A tryptophan on a β-strand is the most distinctive residue of this site on a MoaD/ThiS family protein from Micrococcales. Its broad indole ring lies among nonpolar and charged side chains, which an 87-residue minibinder approaches with its second and third helices. All structures and binding effects described here come from computation, not from experiment.

Target sequence: MSAEPAARQDAAVVTVRYWAGARAAAGVVEEVVEFPIMAGEARLPTVGDVLTEVSARHTGLGAVLSVCALLVDGHRVEPGDPAPVGEVLEVLPPFAGG

Starting design: HLSKAERKRLKKELKKQIKEFEKEVKEFSKKVAAVKASPKKLKKLKKHEETFKQMLEFFKENDNVALLPTLEEVRKRLQGIAAVEAQ

Predicted complex (target, then binder):
């Protein structure tokens, strides 16, 4: 029996799924991002925190992500929005810039 | 708040637009295959073609009426690229 089972961290888990140029830049179809949730310290992660993490994992992805459309359950989201814990962040090629 | 009837109508509209988008992607592919353009411009068109094929896959996998505005934007972008390169 481990003497420190209280160190089981609940984690904010986000699945990131890539399409088109973002998929090519990431080199994977999808991946999981976890943010440890420490007891009593609730800084809620944002979409931007998810993007920062995956950009660190894949050289060159950050520049691609800066122009992508971001969707959760079909709705547009922005980097300042809360991270979609337990959901899928879809990363699509840019459309809004014409 | 969308009513149940409105959501049903939008779901039918989404399926209709996905079918229309599929035809537009196929037509774009035919135009890219037939276009006389510089190798550099043709490479860019091939990249657009792959992008729209993947977007079609995305919309086919996600039967969610919230996607209608996004699908409309993607279709508009494809139509604009096709009009410039097909002329």

In the starting design, helix 2 of the binder surrounds that tryptophan, Trp19, with Met55, Glu57 and Phe58, while Thr51 and Gln54 meet target Ala20. The binder's loop residue Asn64 hydrogen-bonds to target Asp73, and helix 3 reaches target Gly74, His75, Arg76 and Phe95.

## Design 1: L67A/E73R

L67A/E73R is predicted to weaken binding greatly relative to the starting design, and no reliable pose emerges. Binder Leu67 had rested against target Gly74, and binder Glu73 had formed a salt bridge with target Arg76. Alanine offers less surface and arginine reverses the charge, so either could contribute.

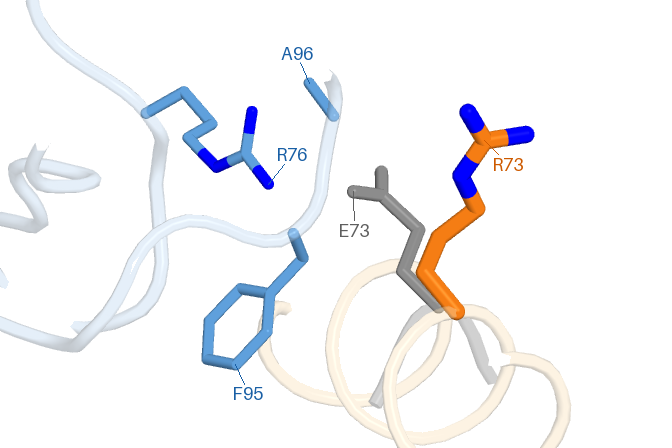
E73R overlaid on the earlier pose near target Arg76, Phe95 and Ala96, with the old side chain gray, the new one orange and target residues blue. Dashes in these pictures mark polar contacts in a single prediction; the description keeps to bonds found in a majority of the models.

## Design 2: Q54E/N64V

A large loss of binding is predicted for Q54E/N64V, again without a dependable pose. Binder Gln54 had hydrogen-bonded to the backbone of target Ala20, and Asn64 to both the backbone and side chain of target Asp73. Glutamate lacks the amide's donor group, and valine's side chain cannot hydrogen-bond, which may explain the loss.

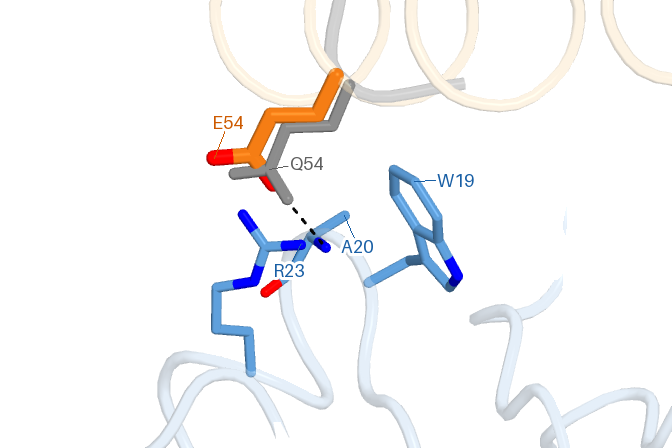
Q54E beside target Trp19, Ala20 and Arg23.

## Design 3: Q54N/R77L

Q54N/R77L is also predicted to weaken binding sharply, leaving the pose uncertain. Asparagine keeps the amide of binder Gln54 but may be too short to reach target Ala20. Leucine simultaneously replaces binder Arg77, which lay against target Phe95, so the effects cannot be separated.

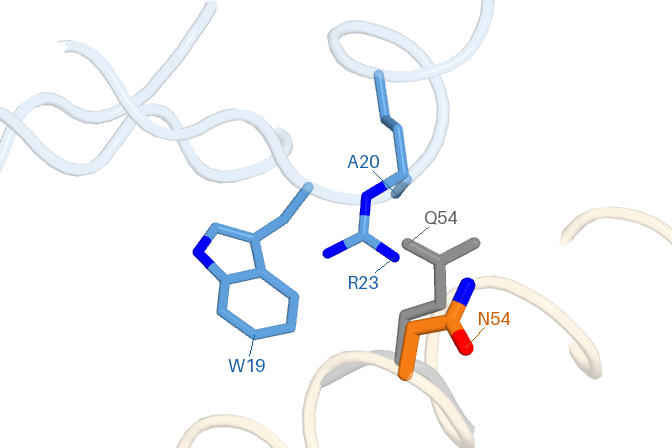
Q54N overlaid on the earlier pose near target Trp19, Ala20 and Arg23.

## Design 4: E57V/N62S

E57V/N62S leaves predicted binding essentially unchanged, and the starting design is retained. Valine contacts target Trp19 as binder Glu57 did, suggesting that this contact needs no charge. Ser62 gives up only the faint contact of binder Asn62 with target Arg17 and Glu90.

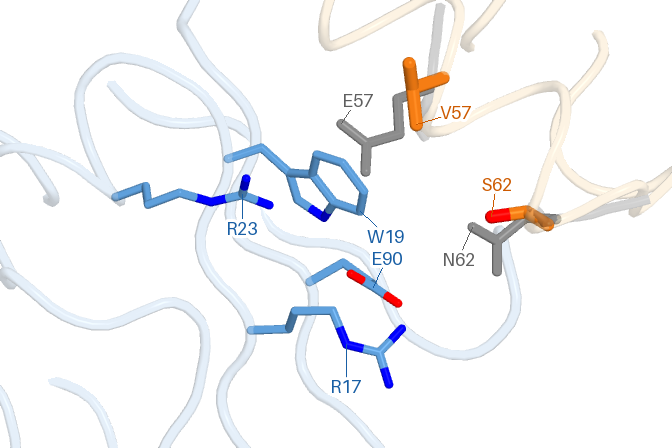
E57V/N62S with target Arg17, Trp19, Arg23 and Glu90.

## Design 5: L67N/V74F

L67N/V74F is predicted to strengthen binding and becomes the best design so far. Binder Val74 touched only target Phe95, whereas phenylalanine spans Leu92, Pro93 and Phe95. Binder Asn67 merely grazes target Gly74. Broader nonpolar coverage is a plausible source of the gain, although neither substitution is tested alone.

The surrounding contacts also shift. Binder Thr70 now meets target Leu71 and Phe95, and binder Glu73 lies against Phe95. Binder Met55 leaves Phe95, Phe58 leaves Leu71, and Asn64 loses its bond to the side chain of target Asp73.

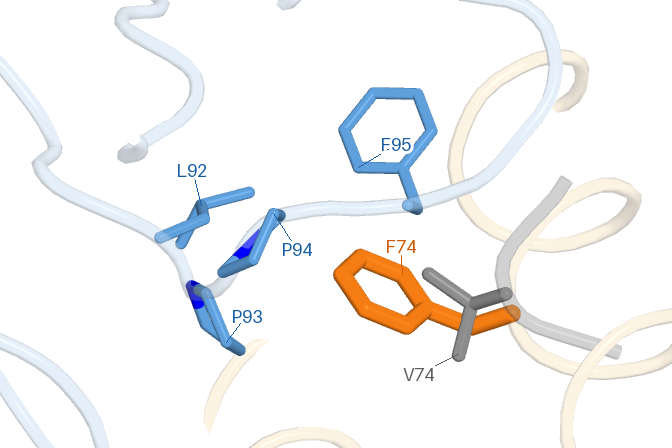
V74F beside target Leu92, Pro93, Pro94 and Phe95.

## Design 6: E61Q/E73K

Compared with design 5, E61Q/E73K is predicted to weaken binding severely and yields no reliable pose. Binder Glu61 had only brushed target Trp19, and Glu73 had rested on target Phe95. Two negative charges are removed and a positive one added, but the earlier contacts offer no clear explanation.

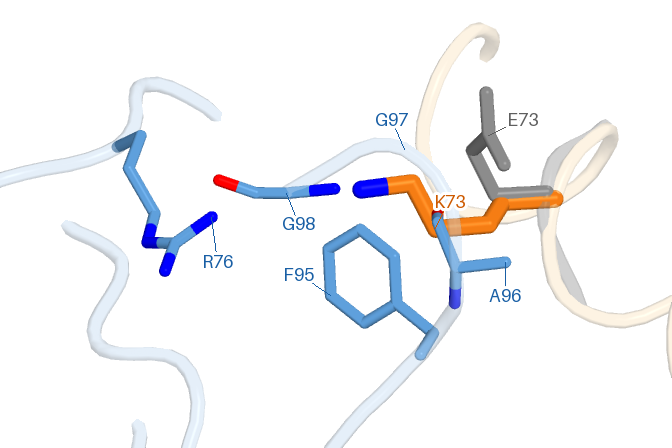
E73K overlaid on the earlier pose near target Arg76, Phe95, Ala96, Gly97 and Gly98.

## Design 7: E57N/E73D

Predicted binding falls steeply with E57N/E73D. Both new binder side chains are shorter: Asn57 scarcely reaches target Trp19, and Asp73 scarcely reaches target Phe95. Since valine was tolerated at position 57, the missing ingredient there may be nonpolar surface more than length.

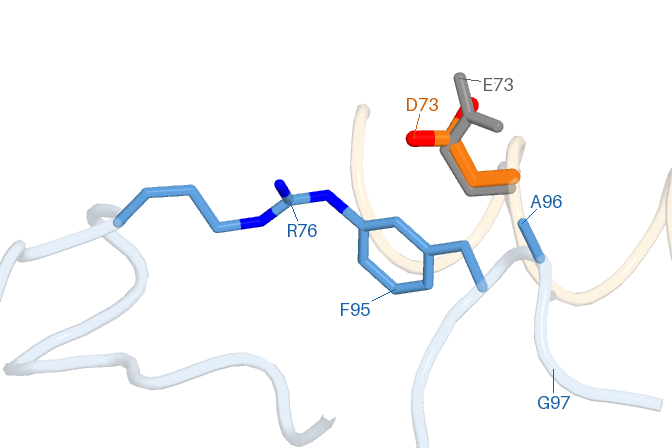
E73D beside target Arg76, Phe95, Ala96 and Gly97.

## Design 8: F58L/E61R

F58L/E61R is predicted to weaken binding considerably, with no trustworthy pose. Binder Phe58 had covered target Trp19, Glu90 and Leu92, a surface that the smaller, nonaromatic leucine may fill poorly. The charge reversal at binder position 61, beside Trp19, could also matter.

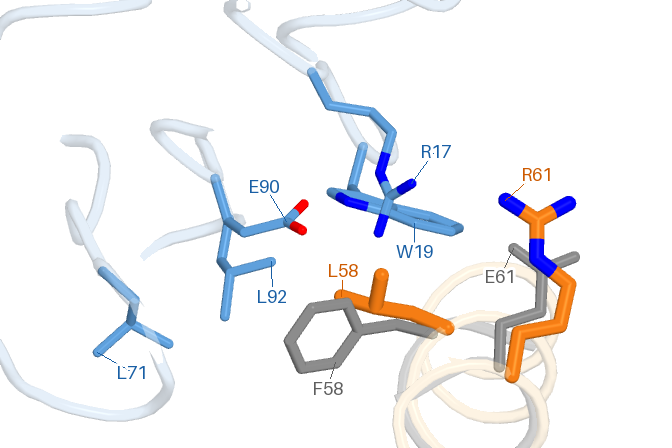
F58L/E61R overlaid on the earlier pose near target Arg17, Trp19, Leu71, Glu90 and Leu92.

## Design 9: E73Y/F74Y

For E73Y/F74Y, the prediction is much weaker binding. Both binder tyrosines keep their predecessors' contacts and add hydrogen bonds, Tyr73 to the backbone of target Phe95 and Tyr74 to that of Pro93. Binder Thr70 loses target Leu71, but the contacts hardly account for so large a decline.

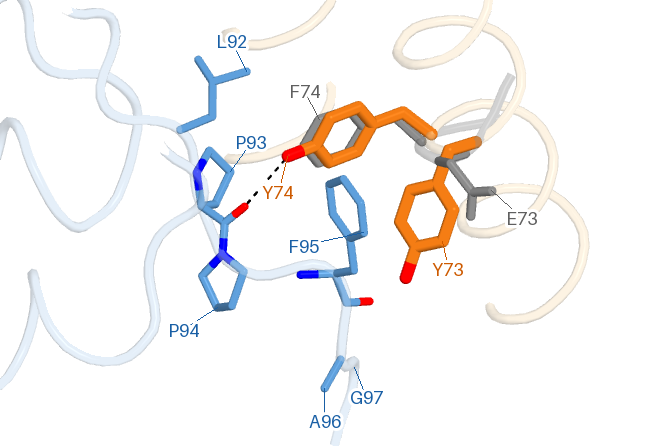
E73Y/F74Y with target Leu92, Pro93, Pro94, Phe95, Ala96 and Gly97.

## Design 10: N62T/E73R

N62T/E73R is predicted to strengthen binding and replaces design 5 as the best design so far. Binder Arg73 keeps the contact with target Phe95, although it sits near the like-charged Arg76. Binder Asn62 had hydrogen-bonded to target Arg17 in design 5, while Thr62 only skims Arg17 and Glu90. Binder Asn64 switches from the backbone to the side chain of target Asp73, Ala66 leaves target His75, and Phe74 leaves target Leu92.

These contacts do not readily explain the gain. E73R also appeared in design 1, so its effect evidently needs to be judged together with the accompanying residues.

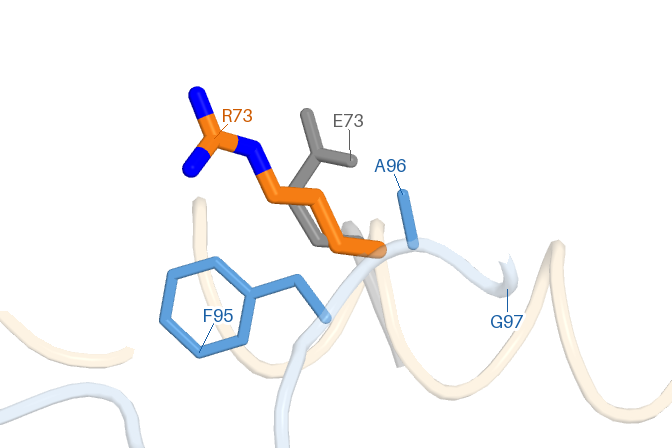
E73R beside target Phe95, Ala96 and Gly97.

## Design 11: F58L/A66L

Against design 10, F58L/A66L is predicted to weaken binding greatly, and the pose is unresolved. Leucine again replaces the binder ring that covered target Trp19, Glu90 and Leu92. Enlarging binder Ala66 may also crowd its close approach to target Gly74.

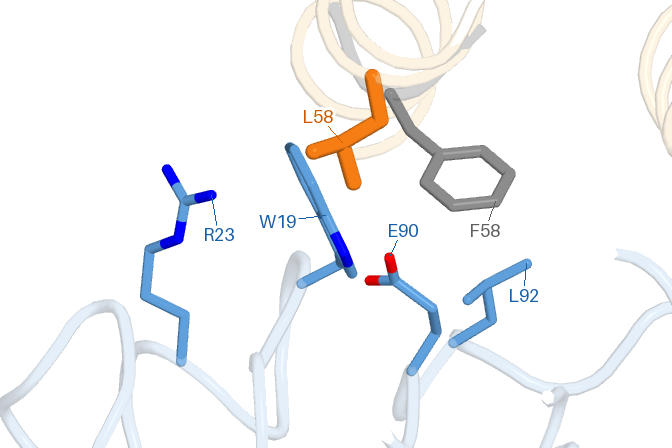
F58L overlaid on the earlier pose near target Trp19, Arg23, Glu90 and Leu92.

## Design 12: T51E/R77L

T51E/R77L brings a large predicted loss of binding. Binder Glu51 keeps threonine's contact with target Ala20 but loses Pro93, and binder Gln54 shifts its packing from target Arg23 to Ala20. Binder Leu77 settles against target Phe95, which Arg77 only brushed. Placing a charge beside nonpolar Ala20 and Pro93 may outweigh that firmer contact.

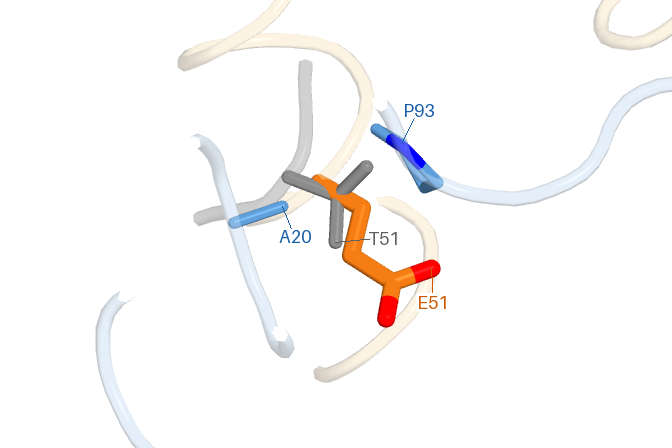
T51E beside target Ala20 and Pro93.

## Design 13: M55Q/F58Y

Binding is predicted to weaken markedly with M55Q/F58Y, which gives no dependable pose. Binder Met55 had contacted target Trp19, Leu92 and Pro93, next to Phe58. Both substitutions bring polar groups into this largely nonpolar patch, where shedding water is probably costly.

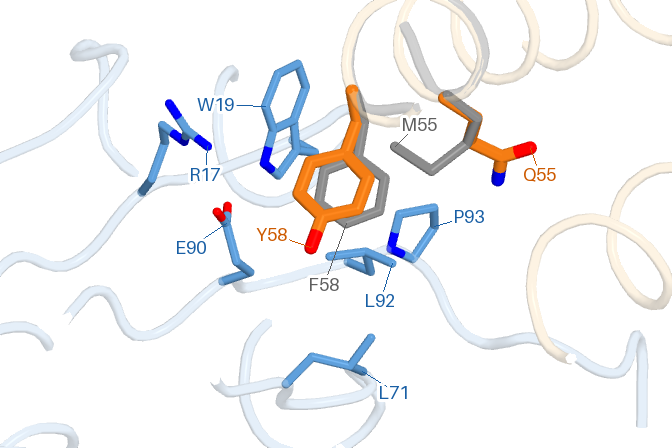
M55Q/F58Y overlaid on the earlier pose near target Arg17, Trp19, Leu71, Glu90, Leu92 and Pro93.

## Design 14: Q54D/F58L

Q54D/F58L is predicted to bind far more weakly, and its placement is uncertain. Binder Gln54 had bonded to the backbone of target Ala20 and lain along Arg23, but aspartate is shorter and lacks its donor group. All three designs carrying F58L fare poorly, though each has a second substitution.

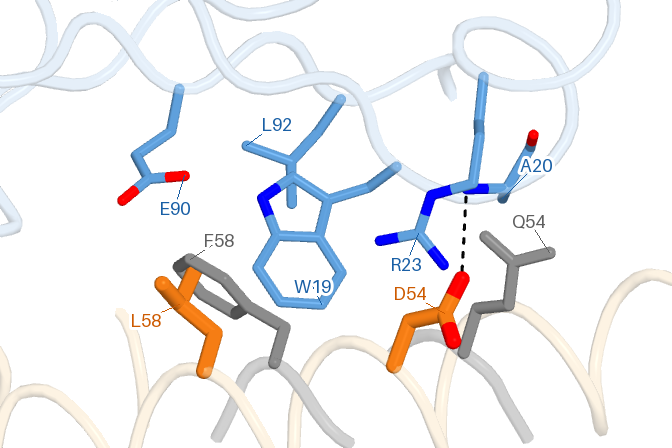
Q54D/F58L with target Trp19, Ala20, Arg23, Glu90 and Leu92.

## Design 15: T51N/E57D

A steep drop in binding is predicted for T51N/E57D. Binder Asn51 retains target Ala20 but, like glutamate, loses Pro93, while binder Asp57 hardly reaches target Trp19. Threonine's methyl group and glutamate's extra methylene probably supply useful nonpolar surface.

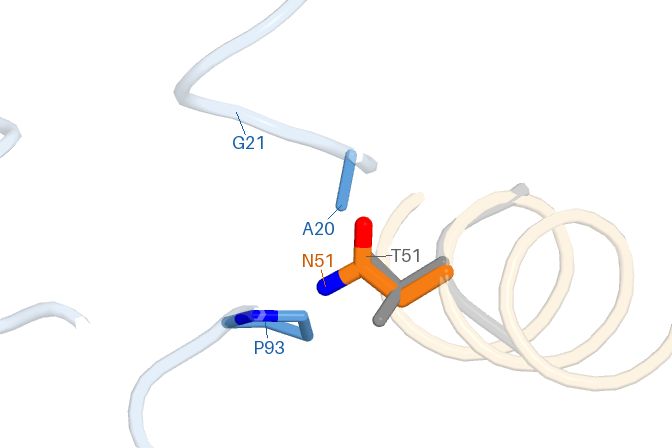
T51N beside target Ala20, Gly21 and Pro93.

## Design 16: Q54M/A66R

Q54M/A66R is predicted to weaken binding heavily, with no reliable pose. Methionine resembles binder Gln54 in length but cannot donate a hydrogen bond to target Ala20. Arginine at binder position 66 may be too bulky for the space alanine occupied beside target Gly74.

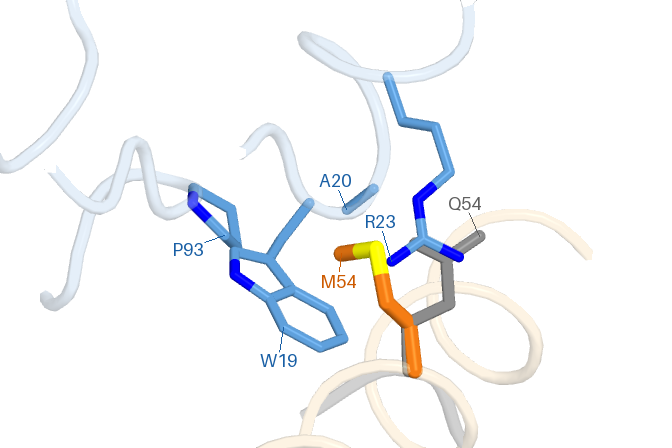
Q54M overlaid on the earlier pose near target Trp19, Ala20, Arg23 and Pro93.

## Design 17: M55V/N64E

With M55V/N64E, predicted binding is much weaker and the pose is undetermined. Valine probably lacks the reach of binder Met55 across target Trp19, Leu92 and Pro93. Glutamate replaces binder Asn64, a hydrogen-bond partner of target Asp73, with a potentially repelling charge.

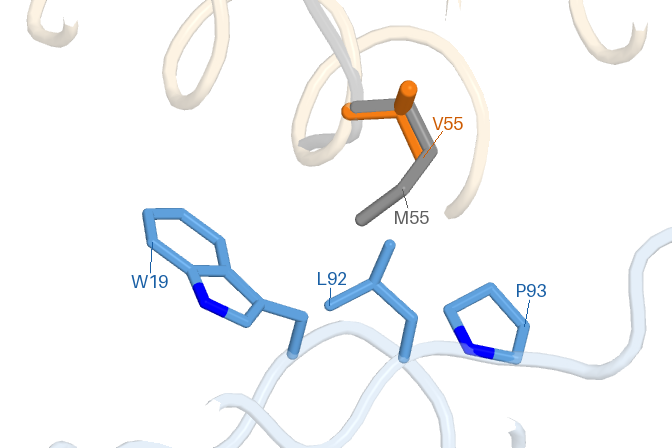
M55V overlaid on the earlier pose near target Trp19, Leu92 and Pro93.

## Design 18: A66Q/R77F

A66Q/R77F is predicted to weaken binding, though less severely. Binder Gln66 exchanges alanine's contact with target Gly74 for a hydrogen bond to His75. Binder Phe77 makes no lasting contact, whereas arginine brushed target Phe95, Ala96 and Gly97. The new bond apparently does not offset what is lost.

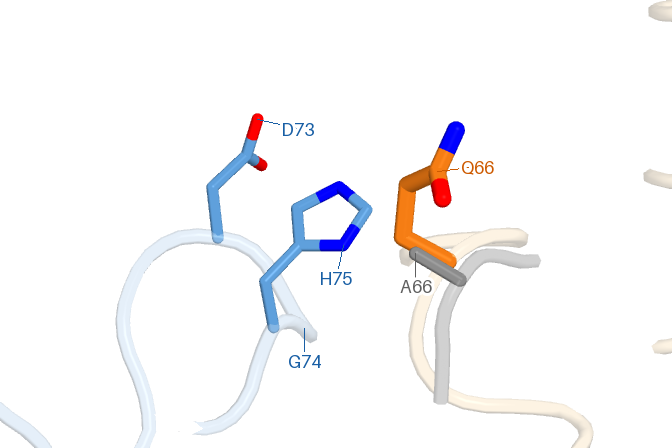
A66Q beside target Asp73, Gly74 and His75.

## The final design and the site's preferences

Design 10 is the best overall. It carries N62T/L67N/E73R/V74F, has a confidently modelled interface, and is predicted to bind much more strongly than the starting design.

Final design: HLSKAERKRLKKELKKQIKEFEKEVKEFSKKVAAVKASPKKLKKLKKHEETFKQMLEFFKETDNVANLPTLERFRKRLQGIAAVEAQ

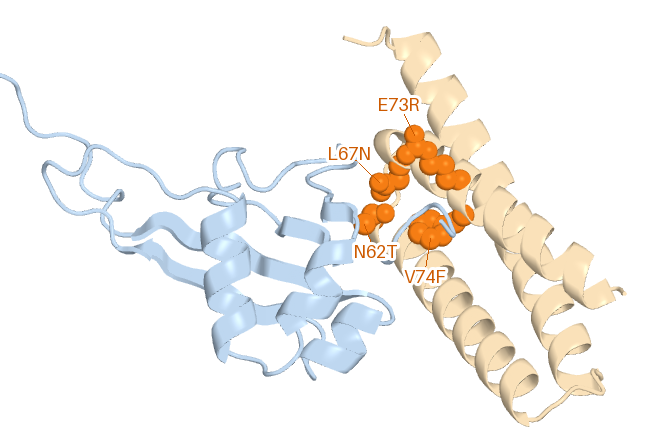
The final complex, with the target pale blue, the binder pale orange and side chains that differ from the start as orange spheres.

Because substitutions come in pairs, preferences at single positions remain inferences. The predictions favor a nonpolar core over target Trp19, Leu92 and Pro93, formed by the binder's flexible Met55 and aromatic Phe58. Binder Thr51 flanks this core, and position 57 needs enough hydrocarbon to reach Trp19, from either glutamate or valine. Target Phe95 anchors a second patch, best covered by binder Phe74 with Thr70 and Arg73. The favored polar contacts use amides, binder Gln54 for the backbone of target Ala20 and Asn64 for target Asp73, while a small Ala66 suits the approach to target Gly74.

The predictions disfavor smaller or more polar residues at binder positions 55 and 58, short polar ones at 57, bulk at 66, and replacement of either amide. They also caution against choosing by charge or hydrogen bonds alone: arginine at binder position 73 is accommodated near target Arg76, whereas the added bonds of two tyrosines accompany much weaker predicted binding.